The starting design was an 87-residue minibinder modelled against an acyl-CoA thioester hydrolase, with its first strand laid along the target's N-terminal strand and its first helix resting beside the pair. All structures and binding outcomes described here were computed, and none was measured.

Target sequence: MLTYCTRVQPDWIDYNQHLRDAYYGLIFSYATDALMAHIGLDEAGRAATGHTLFTLQAHISYLAQARLGESLQVRTRLLDRDLKRLHIEHSLYREDSDEPLAVSEQMLMNIDSRIARACVFAEVVDARISTLFGQYQGARHSGYCGRTIAIRR

Starting binder sequence: GVDEFNRRLPRRLAKRLLSREFNVMLFVYVLPPSPSDSSGAQRYRAIVYWSPPERPRSLSSMTFEALEDEDIEEIASRVVAYVEAQQ

The two are predicted to dock like this:
Amino acid sequence: MLTYCTRVQPDWIDYNQHLRDAYYGLIFSYATDALMAHIGLDEAGRAATGHTLFTLQAHISYLAQARLGESLQVRTRLLDRDLKRLHIEHSLYREDSDEPLAVSEQMLMNIDSRIARACVFAEVVDARISTLFGQYQGARHSGYCGRTIAIRR
Amino acid sequence: GVDEFNRRLPRRLAKRLLSREFNVMLFVYVLPPSPSDSSGAQRYRAIVYWSPPERPRSLSSMTFEALEDEDIEEIASRVVAYVEAQQ
């Protein structure tokens, strides 16, 4: 399991000491950065391959509030992949709870940054993605993925 | 089990490393049983990544192995000592 841990910072809260909606997105962006590093797309890996990941789509369900000073975990699952793309789920929790605070479903695309075009993952990166994906085969997602934004009648 | 270890270890590391203002990520990989270990304790390989708050994308890492019954606090102390040595 890939787990990103952080703490709610003073700069991330509103006047009621609640985590603002934009900063849920920032926390998930940092979790995506950690995923990139894990699969070999840290600063050195991006320089060596000339590749990066672009976020093509994100859907966020905001489920509960977080407060100043709380320790948070993002649990990341690789839902699907192909030669160029990752379909992932980030789920945010308080450190001592299994009730999600928010869930982000994302589509990520491997990009040759020199020409701004989609490309297949470099061999080392692809191998690490395969290892990560194999460890989570058969895991169920949270149920917040695959949703559309609509008023349900 | 694996879910308990994956929950407790990140929390303990987060408490220790966040007090020093590092962000932390943990990846835990289950290892096959060791032929030399008849205890039956589950073996893990873990990779810890950390970054300072001013450079959240500049991750450093270490890799270690652990048993499911190993003291989480001792593991966390070992990781913190390594992180401090890298400053």

Residues belong to the binder unless marked as the target's. Val24, Leu26 and Val28 paired through backbone hydrogen bonds with target Cys5, Thr3 and Met1, respectively. The side chains of Met25, Phe27 and Tyr29 reached the target's helices, as did Tyr49 from the second strand and Pro56 and Arg57 from a loop. From the first helix, Pro10, Ala14 and Leu18 lay along the target's strand. Each step applied one or more substitutions to the best design so far.

In the first step, the prediction was that Pro56→Trp weakened binding. The proline had rested against target Tyr30, whereas the variant could not be placed with confidence. A bulky indole may have been a poor replacement for a compact ring that restrained the loop.

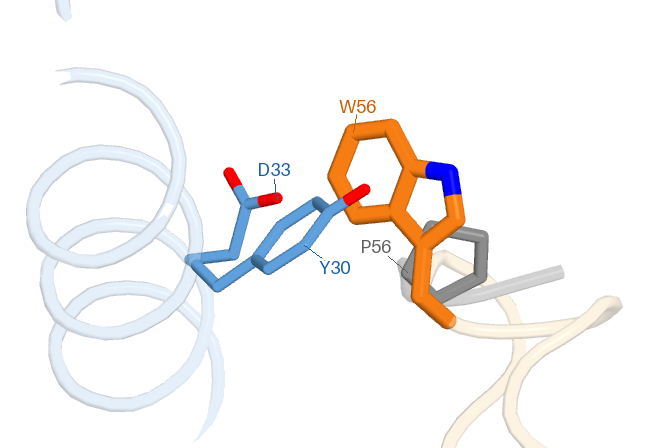
Pro56→Trp near target Tyr30 and Asp33, with the old side chain in gray, the new one in orange and target residues in blue. Each close-up shows one of several predicted models, with close polar atoms joined by dashes; a bond that most other predictions lack is treated as absent in the text.

For Arg11→Thr + Val30→Pro, the computed verdict on binding was neutral. Arg11, in the first helix, had lain against target Glu95, and Val30, in the first strand, had grazed target Gln135. Neither replacement kept a stable contact, which suggested that those interactions contributed little. The starting design was retained.

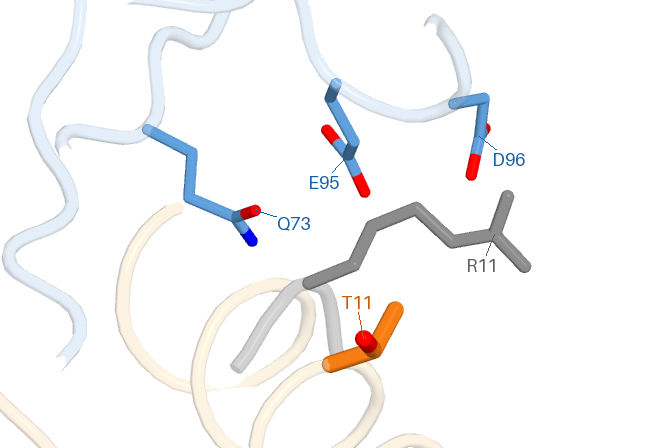
Arg11→Thr beside target Gln73, Glu95 and Asp96.

What Tyr29→Phe did, in the model, was reduce binding. The tyrosine had leaned on target Gln135, and the substitution removed only its hydroxyl. A polar group may have suited this site, but the variant gave no reliable pose in which to examine that idea.

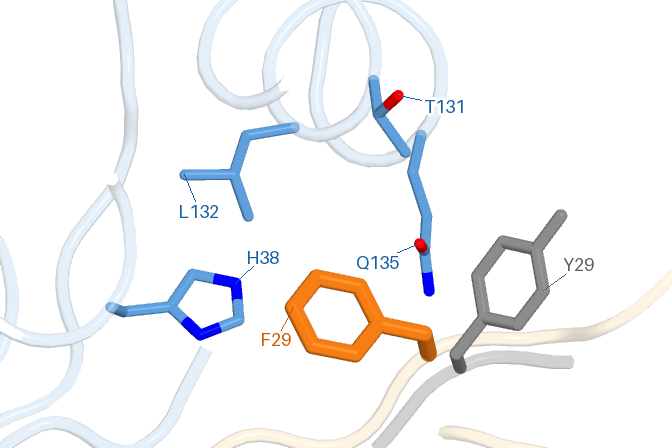
Tyr29→Phe among target His38, Thr131, Leu132 and Gln135.

Tyr49→Phe was predicted to weaken binding. Tyr49 had both packed against target His38 and hydrogen-bonded to it. Phenylalanine lacks the hydroxyl for that bond, a plausible cause of the decline, although the variant's placement was uncertain.

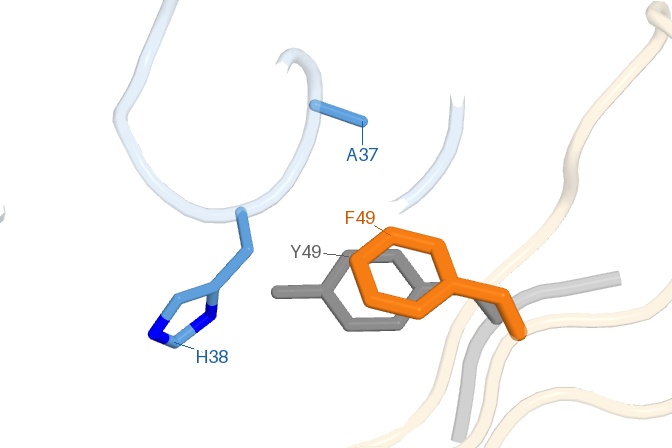
Tyr49→Phe next to target Ala37 and His38.

With Arg11→Glu + Met25→Val, the modelled effect on binding was neutral, and the pair was not kept. It reversed a charge beside target Glu95 and shortened a side chain that had touched target Leu2, Thr3, Tyr4 and Ala34. Without a dependable pose, the contacts could not explain this tolerance.

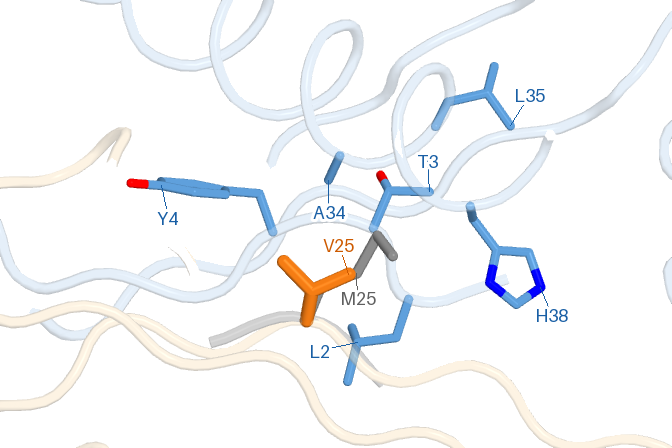
Met25→Val with target Leu2, Thr3, Tyr4 and Ala34.

What Met25→Ala + Val28→Met did was greatly boost predicted binding, giving a new best design so far. Ala25 touched only target Thr3, while position 28 exchanged its backbone bond to target Met1 for one to target Tyr136. Leu26 now paired with target Leu2 instead of Thr3, and Asn23 gained a hydrogen bond to target Tyr4. Less bulk at position 25 may have let the strand settle differently, although neither substitution was tested alone.

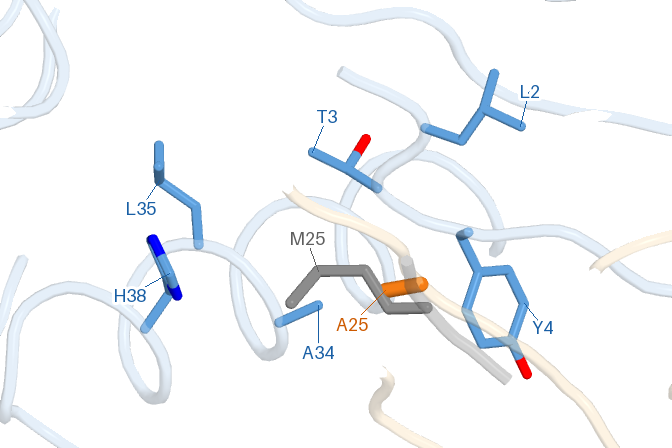
Met25→Ala with target Leu2, Thr3, Tyr4 and Ala34.

The model indicated that Met28→His weakened binding. The backbone bond to target Tyr136 disappeared, the histidine only brushed target Met1, and neighboring Leu26 and Tyr29 each lost some packing. Because the missing bond involved the main chain, the side chain probably acted indirectly, by altering how this end of the strand lay.

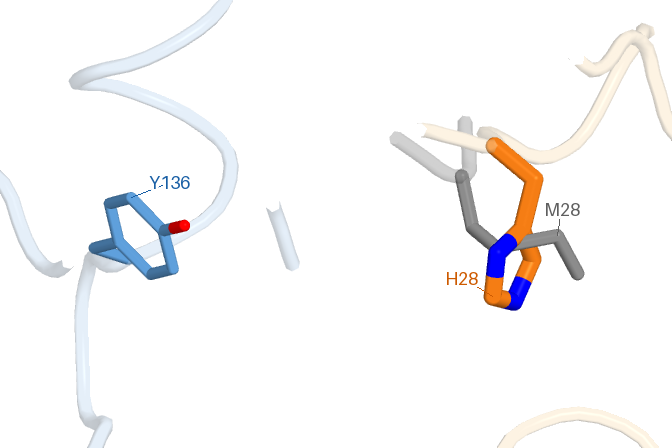
Met28→His near target Tyr136.

For Phe27→Tyr, the predicted verdict was unfavorable. Phe27 had occupied a largely nonpolar site formed by target Met1, Thr3, Leu35, His38 and Leu132. Tyrosine stayed there but lost target Thr3 and Leu35, consistent with a hydroxyl being difficult to accommodate in such surroundings.

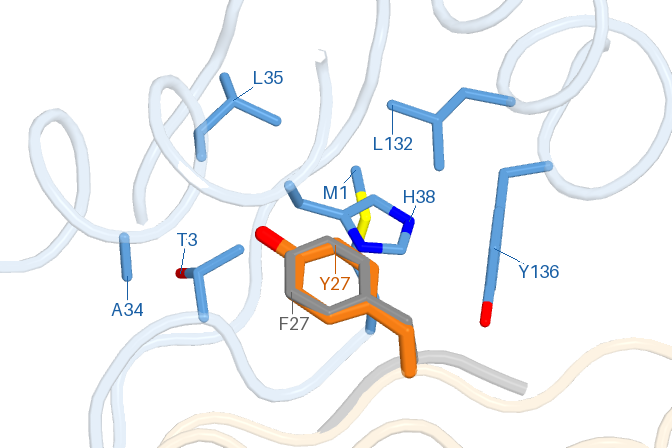
Phe27→Tyr among target Met1, Thr3, Leu35, His38 and Leu132.

The effect of Phe27→Val + Ile47→Val was to reduce computed binding sharply. Val27 did not reach target Thr3, Leu35 or Leu132, and position 47, in the second strand, kept only a glancing contact with target His38. Tyr29 also lost its hold on that histidine. Shortening both side chains probably left the region underfilled, though their shares could not be separated.

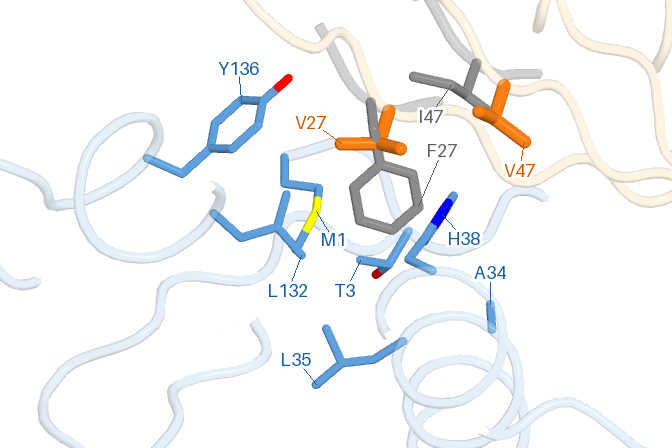
Phe27→Val + Ile47→Val around target Leu35, His38 and Leu132.

Ala25→Met + Tyr29→Phe was predicted to weaken binding severely. Methionine regained target Tyr4 and Ala34, but Leu26 lost its backbone pairing with target Leu2. Phe29 still touched target His38, yet gave up the tyrosine's hydrogen bond to it and the packing on target Thr131, Leu132 and Gln135. Phenylalanine here had already been unfavorable alone, and renewed bulk at position 25 may have added to the cost.

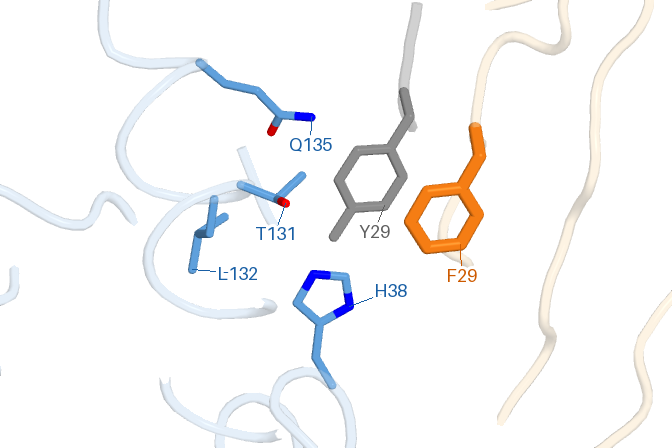
Tyr29→Phe beside target His38, Thr131, Leu132 and Gln135.

In the case of Ala25→Met + Tyr49→Thr, the computed verdict was strongly unfavorable. Met25 spread across target Leu2, Tyr4, Ala31, Ala34, Leu35 and His38, whereas Thr49 scarcely reached target His38 and lost the tyrosine's hydrogen bond. Arg11 also lost a salt bridge to target Asp98. Threonine's hydroxyl presumably sat too close to the backbone to serve, and the methionine's broader contact did not rescue the design.

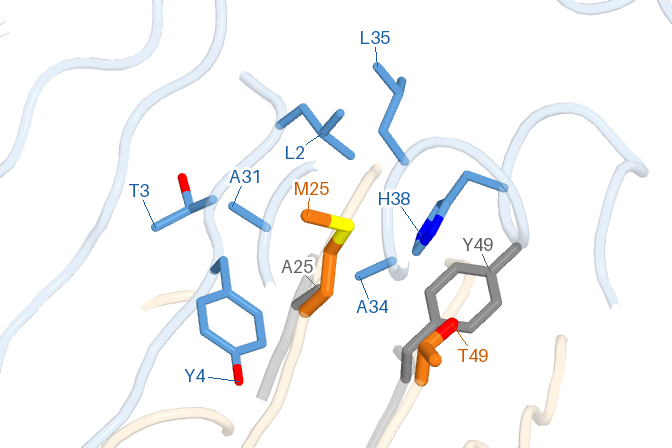
Ala25→Met + Tyr49→Thr with target Leu2, Tyr4, Ala31, Ala34, Leu35 and His38.

What Ala14→Gly + Phe27→Ala did was lower predicted binding. Gly14 hardly met target Cys5, on which the alanine had rested, and Ala27 retained only target His38 from the aromatic ring's site. Both substitutions removed nonpolar surface, and glycine also tends to destabilize helices, so either could have contributed.

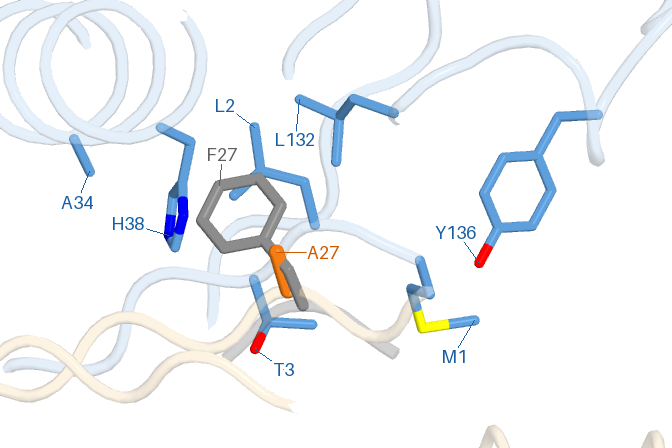
Phe27→Ala among target Met1, Thr3, His38 and Leu132.

The prediction for Pro53→Phe was stronger binding, and the substitution was carried forward. This loop proline had only skimmed target Gln9, while phenylalanine packed against target Arg7 and Gln9. An aromatic face can lie along such long polar side chains, and that gain apparently outweighed the loss of Pro10 and Leu26 packing on target Leu2.

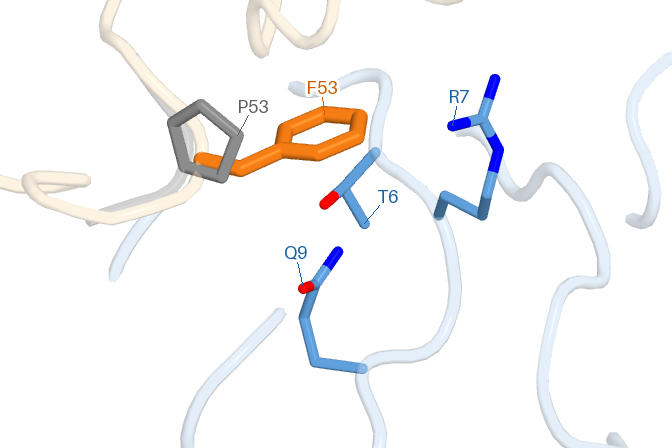
Pro53→Phe next to target Thr6, Arg7 and Gln9.

For Lys15→Arg + Ala25→Ile, the modelled verdict was unfavorable. In the first helix, arginine kept the lysine's salt bridge to target Asp96 and added one to target Glu95. Ile25 met target Leu2, Tyr4 and Ala34 in place of Thr3, while the hydrogen bonds from Asn23 to target Tyr4 and from Leu26 to target Leu2 were lost. The branched side chain may have disturbed the strand pairing.

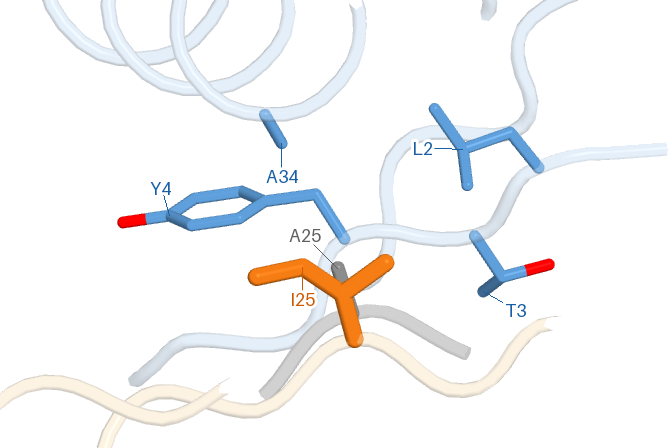
Ala25→Ile with target Leu2, Thr3, Tyr4 and Ala34.

What Ser19→Pro + Tyr29→Glu did was leave predicted binding about where it had been, and the pair was not adopted. Pro19 grazed target Arg7, where the helical serine had made no lasting contact. Glu29 kept only target Gln135, giving up target His38, Thr131 and Leu132. The contacts did not explain why this cost so little, although glutamate, unlike phenylalanine, preserved polarity at the site.

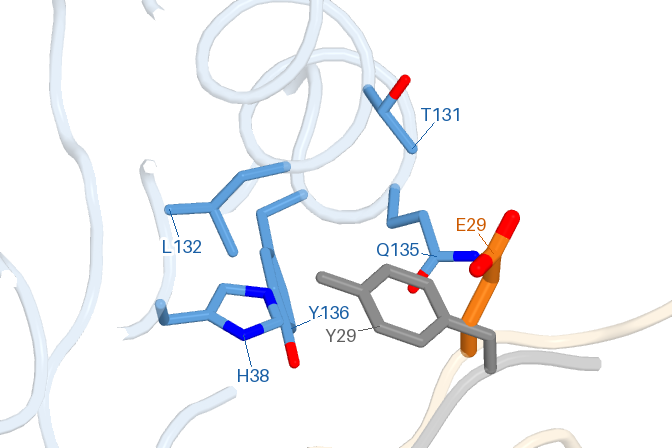
Tyr29→Glu among target His38, Thr131, Leu132 and Gln135.

Lys15→Arg alone was predicted to leave binding essentially unchanged, so lysine stayed. The salt bridge moved from target Asp96 to Glu95, and Phe27 lost contact with target Leu132. Either cation seemed to suit this acidic loop, which pointed to Ile25 as the liability in the earlier pair.

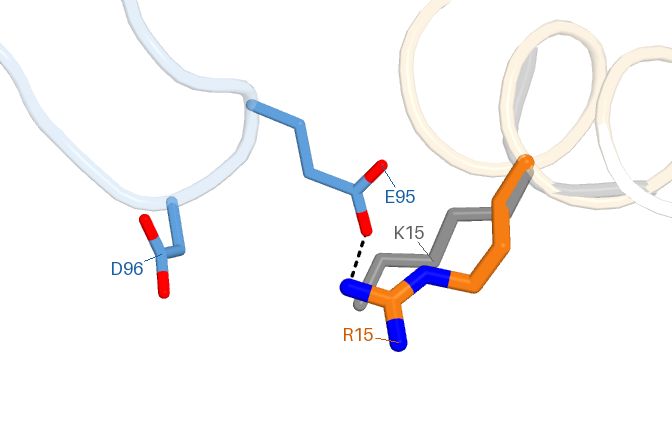
Lys15→Arg beside target Glu95 and Asp96.

With Leu18→Tyr + Leu26→Phe, the computed verdict was very unfavorable. Leu18 had packed on target Cys5 and Thr6 and made a backbone hydrogen bond to target Arg7. Tyrosine kept target Cys5 but otherwise engaged target Ser71 and Glu95, hydrogen-bonding to the latter. Phe26 preserved the pairing with target Leu2. The contacts thus changed mainly at position 18, although either larger ring could have crowded the interface.

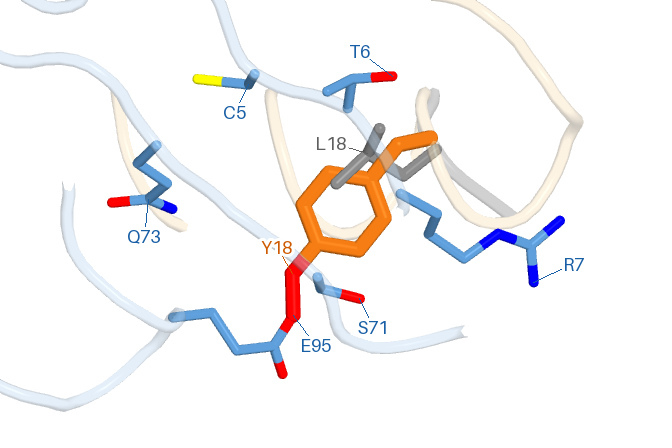
Leu18→Tyr with target Cys5, Thr6, Arg7, Ser71 and Glu95.

The effect of Ala25→Gly + Met28→Gly was to reduce modelled binding. Gly25 made only faint contact with target Leu2, Thr3 and Tyr4, and the backbone bond at position 28 shifted from target Tyr136 to Gln135. Ile47 also parted from target His38. Glycine is flexible and a poor strand former, so the substitutions may have loosened the binding strand.

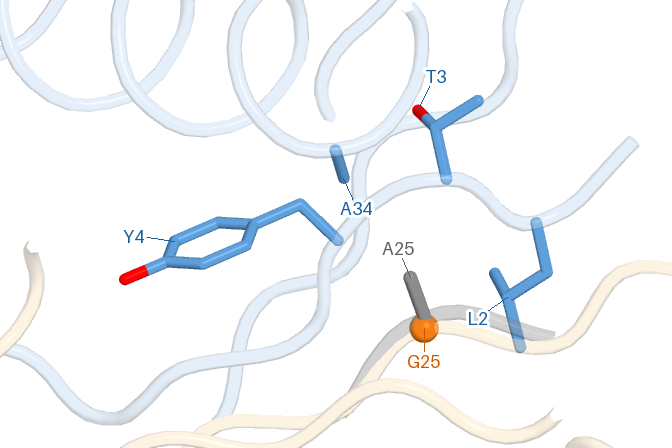
Ala25→Gly with target Leu2, Thr3, Tyr4 and Ala34.

The model indicated that Pro10→Ile + Tyr29→Glu strengthened binding, and both were kept. Where proline had barely reached target Leu2, Ile10 packed on target Thr3 and Cys5. Glu29 lost the tyrosine's bond to target His38 and only brushed target Thr131 and Gln135. Along the strand, Ala25 moved onto target Tyr4, and Leu26 paired again with target Thr3. Since Glu29 had earlier been part of a neutral pair, the isoleucine, hydrophobic and more compatible with a helix than proline, was the likelier contributor, but no variant isolated it.

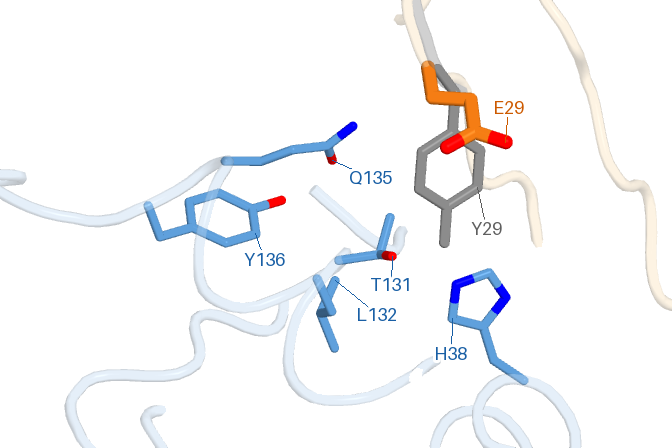
Tyr29→Glu near target His38, Thr131, Leu132 and Gln135.

This last variant was the best overall. It carried Pro10→Ile + Met25→Ala + Val28→Met + Tyr29→Glu + Pro53→Phe, had a confidently modelled interface, and ranked far above the starting design in predicted binding.

Final binder sequence: GVDEFNRRLIRRLAKRLLSREFNVALFMEVLPPSPSDSSGAQRYRAIVYWSPFERPRSLSSMTFEALEDEDIEEIASRVVAYVEAQQ

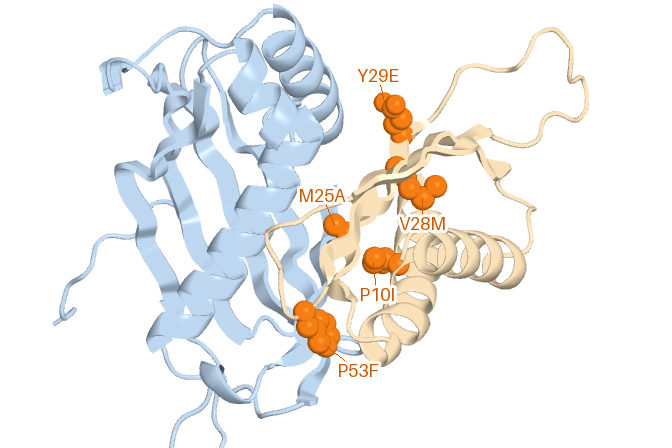
The final complex, with the target in pale blue, the binder in pale orange and side chains that differ from the start as orange spheres.

Taken together, the predictions favored a binder strand paired with the target's N-terminal strand, in the final design through Val24 and Leu26 to target Cys5 and Thr3. Phenylalanine was preferred at position 27, against target His38 and Leu132, and tyrosine at position 49, where it could hydrogen-bond to the same histidine. Alanine appeared best at position 25, although that evidence came entirely from paired substitutions. Methionine outperformed histidine at position 28, and position 29 accepted polar tyrosine or glutamate more readily than phenylalanine.

Around the strand, the favored designs placed aliphatic side chains, Ile10, Ala14 and Leu18, over target Cys5, while either lysine or arginine served at position 15. In the loop, the predictions preferred an aromatic ring at position 53, against target Arg7 and Gln9, and proline at position 56, against target Tyr30. They disfavored shrinking or hydroxylating Phe27, replacing Tyr49 with phenylalanine or threonine, and placing tryptophan at position 56. Designs that added glycine to the contacting helix or strand, or aromatic rings at both positions 18 and 26, also fared poorly, as did those that enlarged Ala25, even though the larger side chains touched more of the target.